# Side-chain swaps in a nanobody against a bacterial NIPSNAP domain-containing protein

The target is a bacterial NIPSNAP domain-containing protein: MIVEMRTYTLRPGTHPEYLKVYEAMGMEAQKEILGHMVGYYSTEIGPLNQIIHMWAYDSLDERSERRAKLMKDPRWQKMLPELRKYIKSQETKILVPAPFVKIPKID

The starting nanobody, numbered sequentially along its chain: QLQLVESGGGLVQAGGSLRLSCTASGSAEYMGWFRQGPGKEREFVAVIIVRSGKAYYVDSVKGRFTISRDNAKNTLYLQMNSLKSEDTAVYYCAAAQEFSDWWAYWGKGTRVTVSS

The two are predicted to dock like this:
């Protein structure tokens, strides 16, 4: 089990528009295709203007297969140009859950 | 700074075959082909996961097109068989690096024309 944590730094003040576009155009496709959303957040204190979202997979191979399917999905392809307007940069971490933690799933 | 150079486009009769090539200057997690027909938006054709060799296709080309890669030459291929007039388009090679949400690198495209 691995958890991918993706951090997007947005242009200041644009996270409400980002969330509207994501929810309207791509959220269902991403949830269906990636399968296990752990969480989806914006920063309140600390480095501002960030969206942090996390996805669980059994392996890096599963991650690669699911993301390839996402990258070909027409809903996702149509959303991305609209969402990129707000994104300045992106960082990603692959995390290993501690053995005592049960990873949540957002339905 | 990944550079992609396509080749192999041309004029071919319906029912014919053509193989496109894309030479990459570096590595990526995903490589793929897109196409843009006259008056149409660019559409997905095929993707290959570089590490595993697993491939996925748009439904309209399944069974006719095959994406593959030569590791030694760092070259992506698209074998196009049983070509139809609907396959007429500019074909673009594309690549996505690890952890990207999008296809960040694109070639200039190669033109394929399928005549009846």
């Amino acid at each position: 089990m691995i958890v991918e944590m993706r951090t997007y730094t947005l242009r200041p003040g644009t996270h409400p528009e980002y969330l509207k576009v994501y929810e309207a155009m791509g959220m269902e496709a991403q949830k269906e295709i990636l399968g296990h959303m752990v969480g989806y957040y914006s920063t309140e204190i600390g480095p501002l203007n960030q969206i942090i979202h996390m996805w669980a997979y059994d392996s890096l191979d599963e991650r690669s297969e699911r993301r390839a399917k996402l990258m070909k999905d027409p809903r996702w392809q149509k959303m991305l140009p609209e969402l990129r307007k707000y994104i300045k940069s992106q960082e990603t971490k692959i995390l290993v859950p501690a053995p005592f933690v049960k990873i949540p799933k957002i339905d | 700074q990944l550079q992609l150079v396509e080749s192999g486009g041309g004029l071919v009769q319906a029912g014919g075959s053509l193989r496109l090539s894309c030479t990459a200057s570096g590595s990526a997690e995903y490589m793929g082909w897109f196409r843009q027909g006259p008056g149409k938006e660019r559409e997905f054709v095929a993707v290959i996961i570089v590490r595993s060799g697993k491939a996925y296709y748009v439904d309209s080309v399944k069974g006719r097109f095959t994406i593959s890669r030569d590791n030694a030459k760092n070259t992506l291929y698209l074998q196009m068989n049983s070509l139809k007039s609907e396959d007429t388009a500019v074909y673009y090679c594309a690549a996505a690096q690890e952890f990207s949400d999008w296809w960040a690198y694109w070639g200039k495209g190669t033109r394929v024309t399928v005549s009846s």

All structures and effects on binding described here are computed rather than measured.

## Step 1: Y30Q + I49R

The Y30Q + I49R variant shows far poorer predicted binding than the start, which remains the working design. Binder Y30 and I49 together cover target helix residues S64, E65, A68 and M71. The variant cannot be placed reliably, so a poor fit of polar side chains over A68 is only an inference.

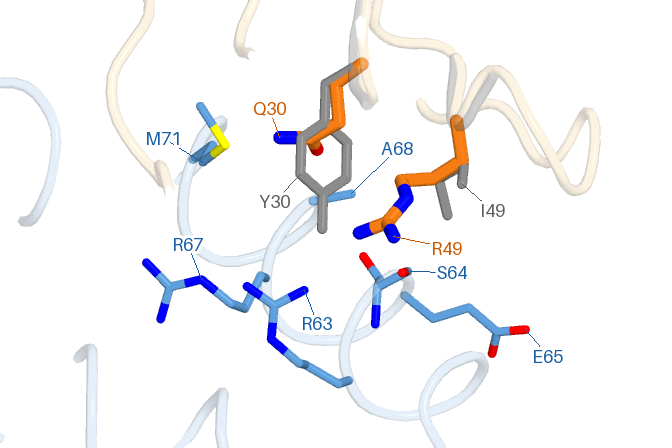
Y30Q + I49R laid onto the earlier pose, with old side chains gray, new ones orange and target residues, including S64, A68 and M71, blue. These views use one predicted model apiece and draw its polar contacts as dashes; only those that persist from model to model count as bonds in the text.

## Step 2: Y56F + F99L

The modelled effect of Y56F + F99L on binding is detrimental. Binder F56 keeps the tyrosine's contacts and adds target E65, while binder L99 retains its backbone hydrogen bonds but loses target R63 and I94. Neither swap can be blamed individually.

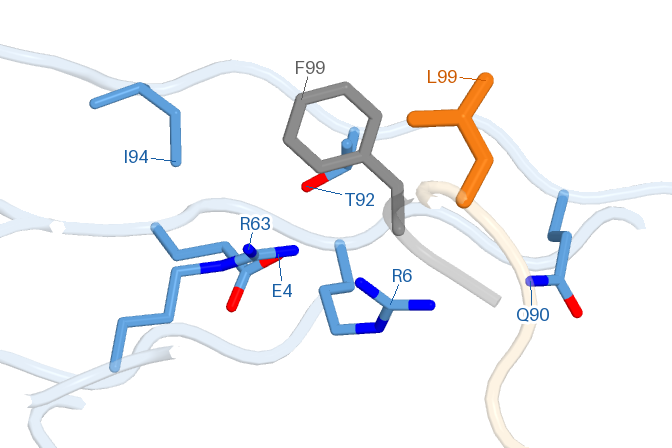
F99L with target R6, R63, T92 and I94.

## Step 3: E29R

E29R yields a much looser predicted binder. Binder E29 forms a salt bridge with target R63 and a hydrogen bond with target S64. Arginine loses both and brings a positive charge close to R63, probably turning attraction into repulsion.

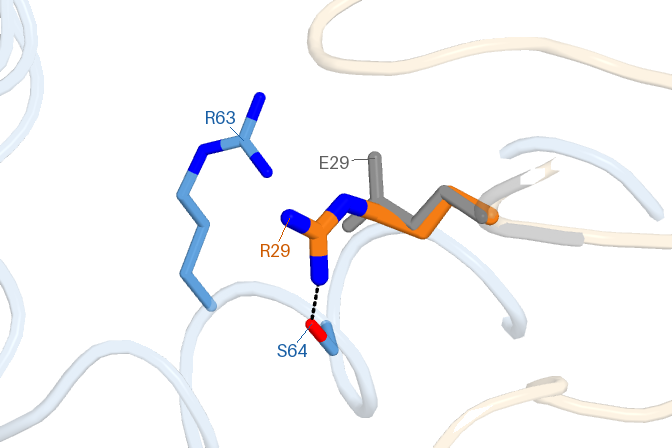
E29R with target R63 and S64.

## Step 4: E29W

In the E29W variant, the computed interaction is weakened. Tryptophan still hydrogen-bonds to target S64, but the salt bridge disappears, as does the bond from binder Y30 to the S64 backbone. Removing the charge appears less costly than reversing it.

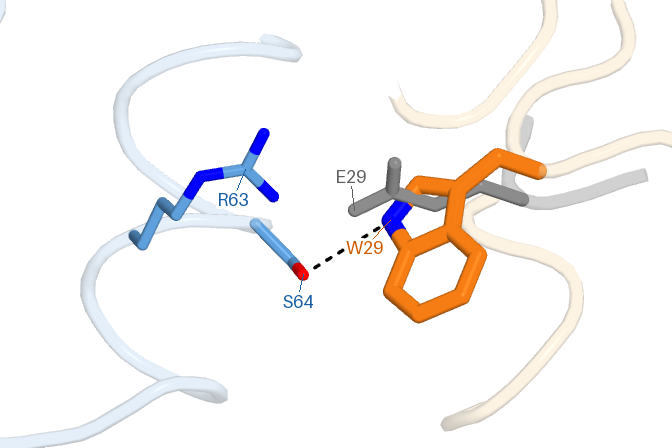
E29W with target R63 and S64.

## Step 5: I49H + F99Q

For I49H + F99Q, the predicted verdict is strongly unfavorable. Binder I49 normally rests against target S64, E65 and A68, and binder F99 against target R63, T92 and I94. Both become more polar, but without a dependable pose the cause is unresolved.

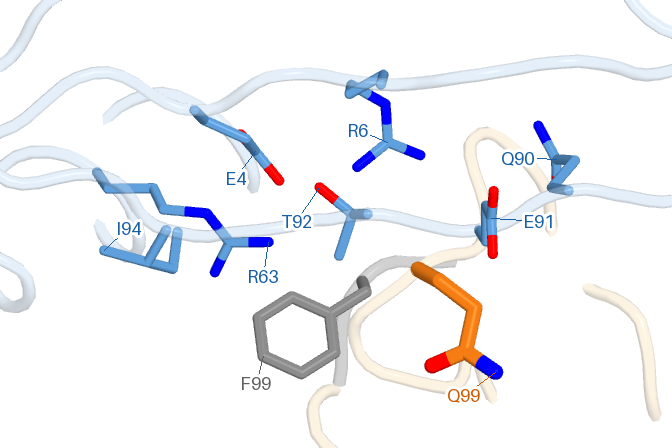
F99Q with target R6, R63, T92 and I94.

## Step 6: K54N + W102D

The K54N + W102D variant shows poorer predicted binding. Binder position 54 trades its salt bridge with target E65 for a hydrogen bond, while binder position 102 trades aromatic contact with target R84 for a salt bridge. The new charge pair apparently cannot cover the combined losses.

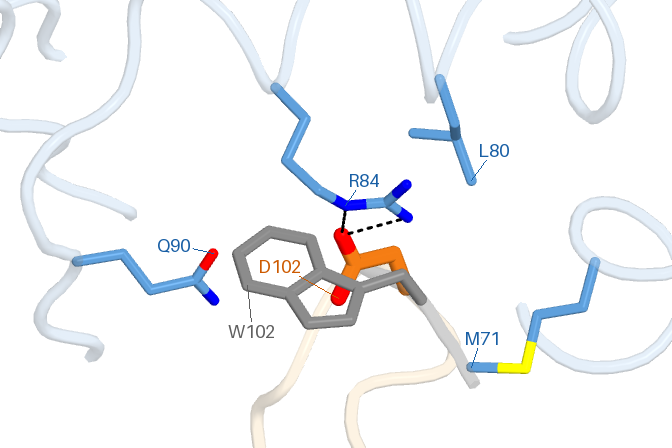
W102D with target L80, R84 and Q90.

## Step 7: F99R

The modelled effect of F99R is roughly neutral, and the swap is not kept. Arginine retains the backbone hydrogen bond to target R6 but sheds the other contacts, while binder S100 and W102 gain contacts with target R67 and Q90, respectively. The phenyl ring therefore seems dispensable.

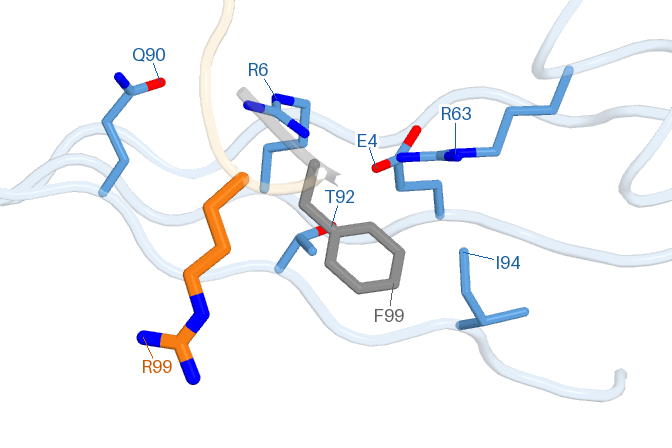
F99R with target R6, R63, Q90 and T92.

## Step 8: V47W + F99N

V47W + F99N is expected to yield a far looser binder. Binder V47 only grazes target A68, and the variant has no trustworthy pose. Since position 99 tolerates arginine, crowding by tryptophan is a plausible cause, though the swaps are not separated.

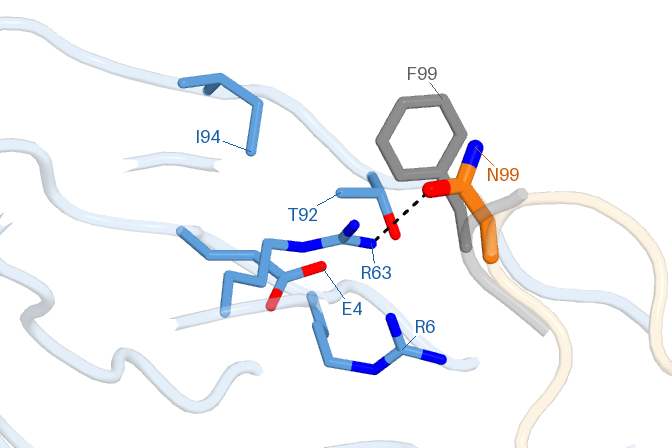
F99N with target R6, R63, T92 and I94.

## Step 9: E29L + D101I

In the E29L + D101I variant, the predicted interaction is weakened. Binder E29 gives up its salt bridge to target R63, and binder D101 those to target R6 and R67. The isoleucine settles against target Y8, L80 and Q90 and gains backbone hydrogen bonds, apparently too little compensation.

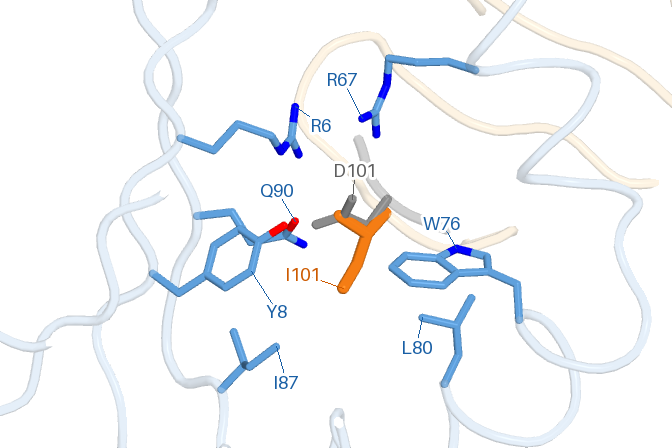
D101I with target R6, Y8, R67 and L80.

## Step 10: A104D

For A104D, the computed verdict is favorable, and the variant becomes the working design. Alanine makes no steady contact, and aspartate only brushes target Q90. Nearby, binder S100 gains hydrogen bonds to target R67 and Q90, although binder Y30 and A96 lose target M71. The benefit may reflect loop rearrangement or added negative charge near an arginine-rich surface.

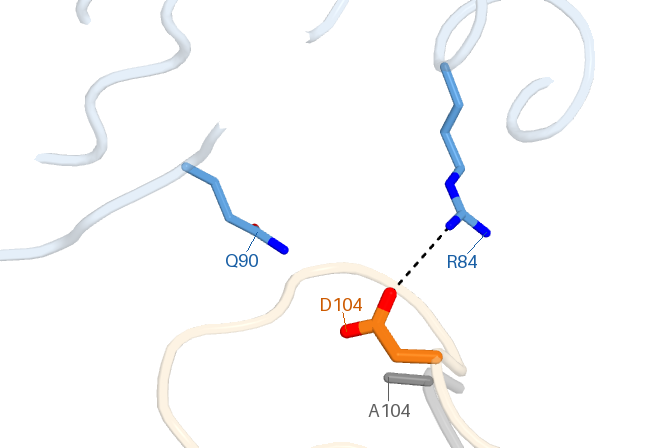
A104D with target R84 and Q90.

## Step 11: K54Y

The K54Y variant shows far poorer predicted binding than the new working design. Tyrosine still lies against target E65 but cannot form the salt bridge. With no other contacts changing, the charge pair is probably what matters.

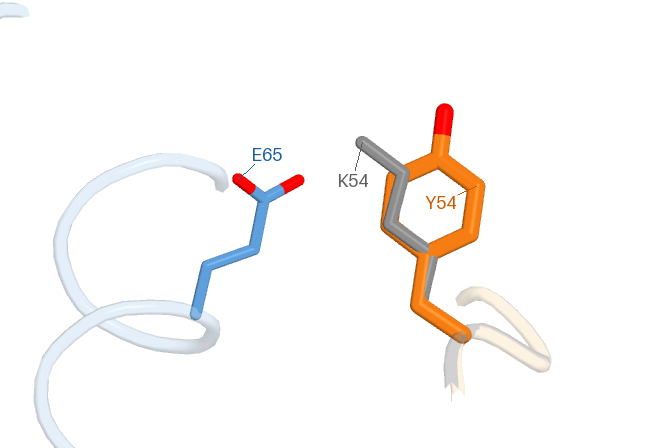
K54Y with target E65.

## Step 12: W102Q

The modelled effect of W102Q is severely detrimental. In the working design, binder W102 nestles among target Y8, L80, R84, I87 and Q90. Glutamine reaches only R84, and binder S100 loses its hydrogen bonds. The large ring likely both fills this partly hydrophobic patch and steadies the loop.

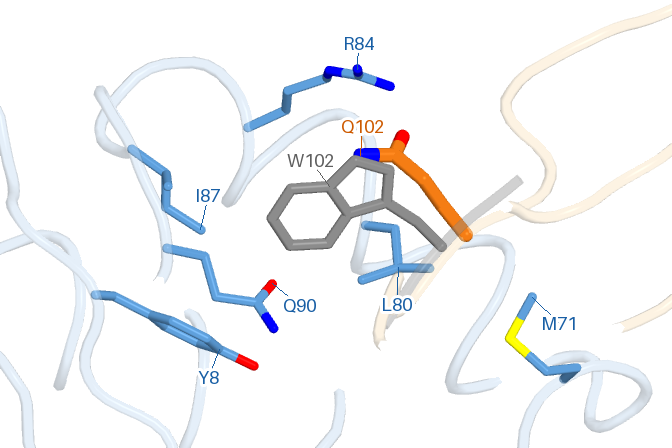
W102Q with target Y8, L80, R84 and I87.

## Step 13: A55G + A96V

A55G + A96V yields a tighter predicted binder, and both swaps are carried forward. Binder V96 presses against target M71, which alanine scarcely reaches, and binder Y30 regains that methionine. Binder F44 and V47 gain contact with target Q77 and A68, respectively, while some other contacts lapse. Better hydrophobic filling is a reasonable explanation, but binder G55, despite making no steady contact, may contribute indirectly.

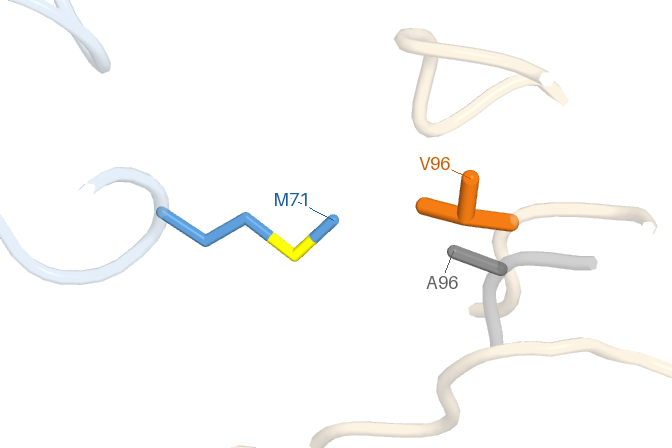
A96V with target M71.

## Step 14: S100N + D104Y

In the S100N + D104Y variant, the computed interaction is greatly weakened. Binder D104 by now forms a salt bridge with target R84, whereas tyrosine finds no lasting partner. Binder N100 also loses the backbone hydrogen bond to target R67. Either loss could be responsible.

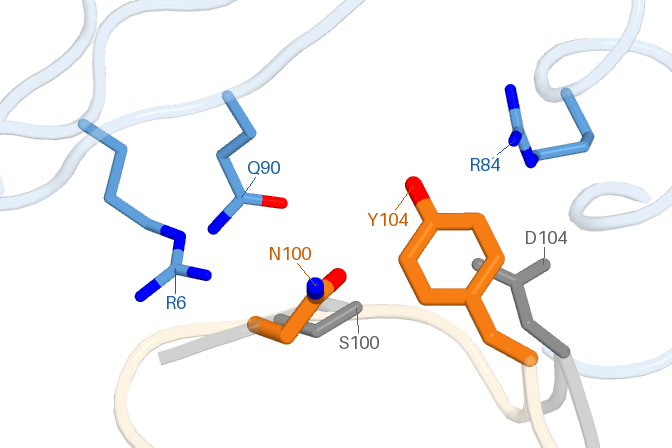
S100N + D104Y with target R6, R84 and Q90.

## Step 15: S100G

For S100G, the predicted verdict is about neutral, and serine stays. Glycine preserves the backbone hydrogen bond to target R67, suggesting that the main chain matters more here than the hydroxyl.

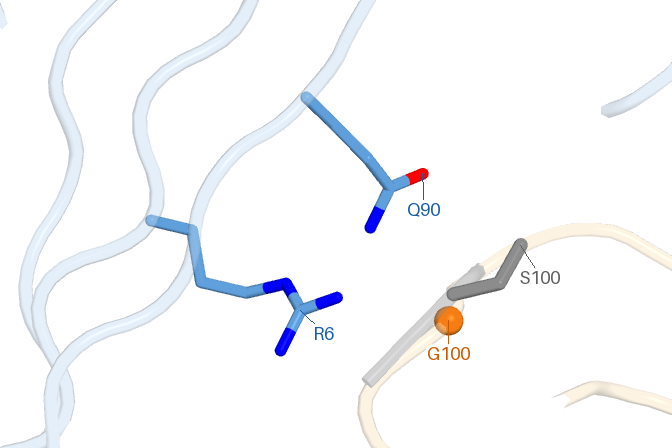
S100G with target R6 and Q90.

## Step 16: F99G + W103F

The F99G + W103F variant shows better predicted binding and becomes the working design. Binder G99 keeps only the backbone hydrogen bond to target R6, while binder F103 maintains contact with target M71. Binder S100 and D101 gain hydrogen bonds to target Q90 as binder W102 loses its own. Glycine may let the loop settle differently, but neither swap is tested alone.

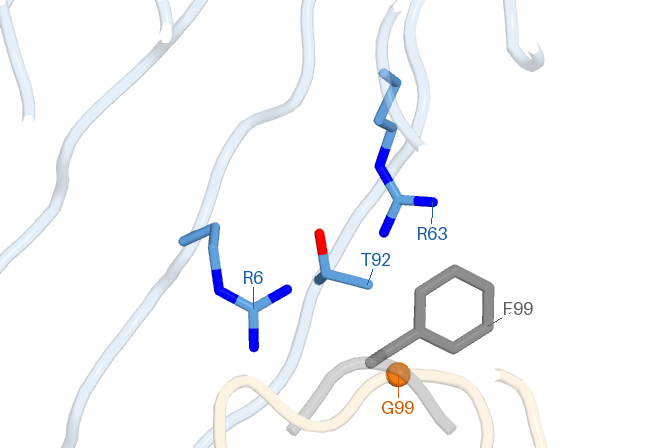
F99G with target R6, R63 and T92.

## Step 17: F103L

The modelled effect of F103L is detrimental, so phenylalanine stays. Leucine still meets target M71, but binder S100 and W102 lose contacts with target Q90. Although other contacts appear, an aromatic ring may support this loop better.

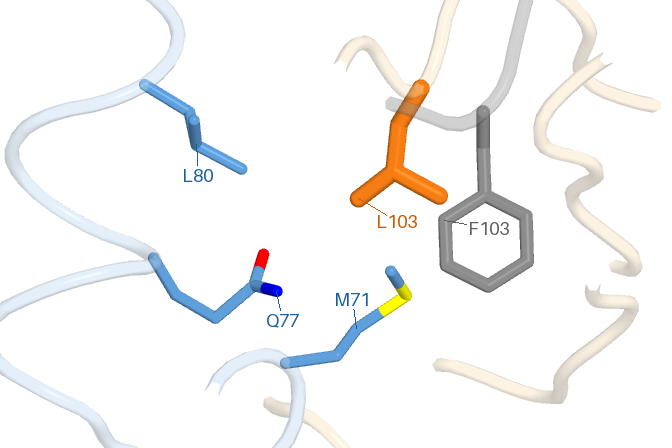
F103L with target M71, Q77 and L80.

## Final design: A55G + A96V + F99G + W103F + A104D

The best design comes from step 16, has a confidently modelled interface and is predicted to bind far better than the start: QLQLVESGGGLVQAGGSLRLSCTASGSAEYMGWFRQGPGKEREFVAVIIVRSGKGYYVDSVKGRFTISRDNAKNTLYLQMNSLKSEDTAVYYCAAVQEGSDWFDYWGKGTRVTVSS

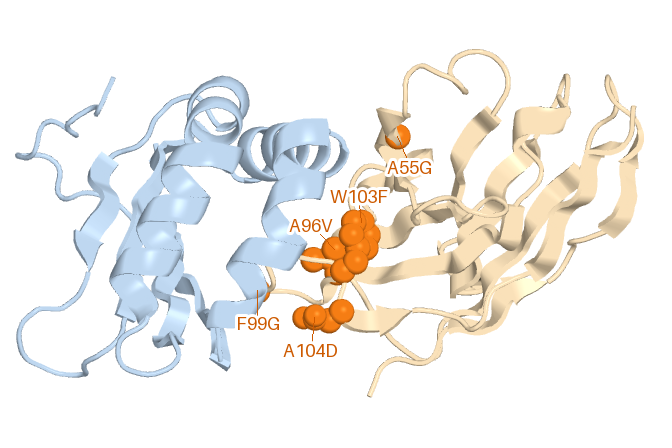
The final complex, with the target pale blue, the binder pale orange and side chains that differ from the start as orange spheres.

## What the predictions favor

The predictions favor complementary charges. Acidic binder residues face the target's arginines: E29 pairs with R63, D101 with R6 and R67, and D104 with R84. Binder K54 supplies the positive partner for target E65.

They also favor hydrophobic cover. Binder W102 fills the patch around target Y8, L80 and I87. Binder Y30, V96 and an aromatic residue at 103 surround target M71, while binder V47 and I49 cover target A68. Binder positions 99 and 100 appear to work mainly through their backbones, and each can accommodate glycine.

The clearest things to avoid are removing the charge at binder position 29 or 54, reversing it at 29, and giving up the aromatic ring at 102 or 103. Polar replacements at 30 and 49, extra bulk at 47 and loss of the acid at 101 or 104 also look unfavorable, although that evidence comes largely from paired swaps.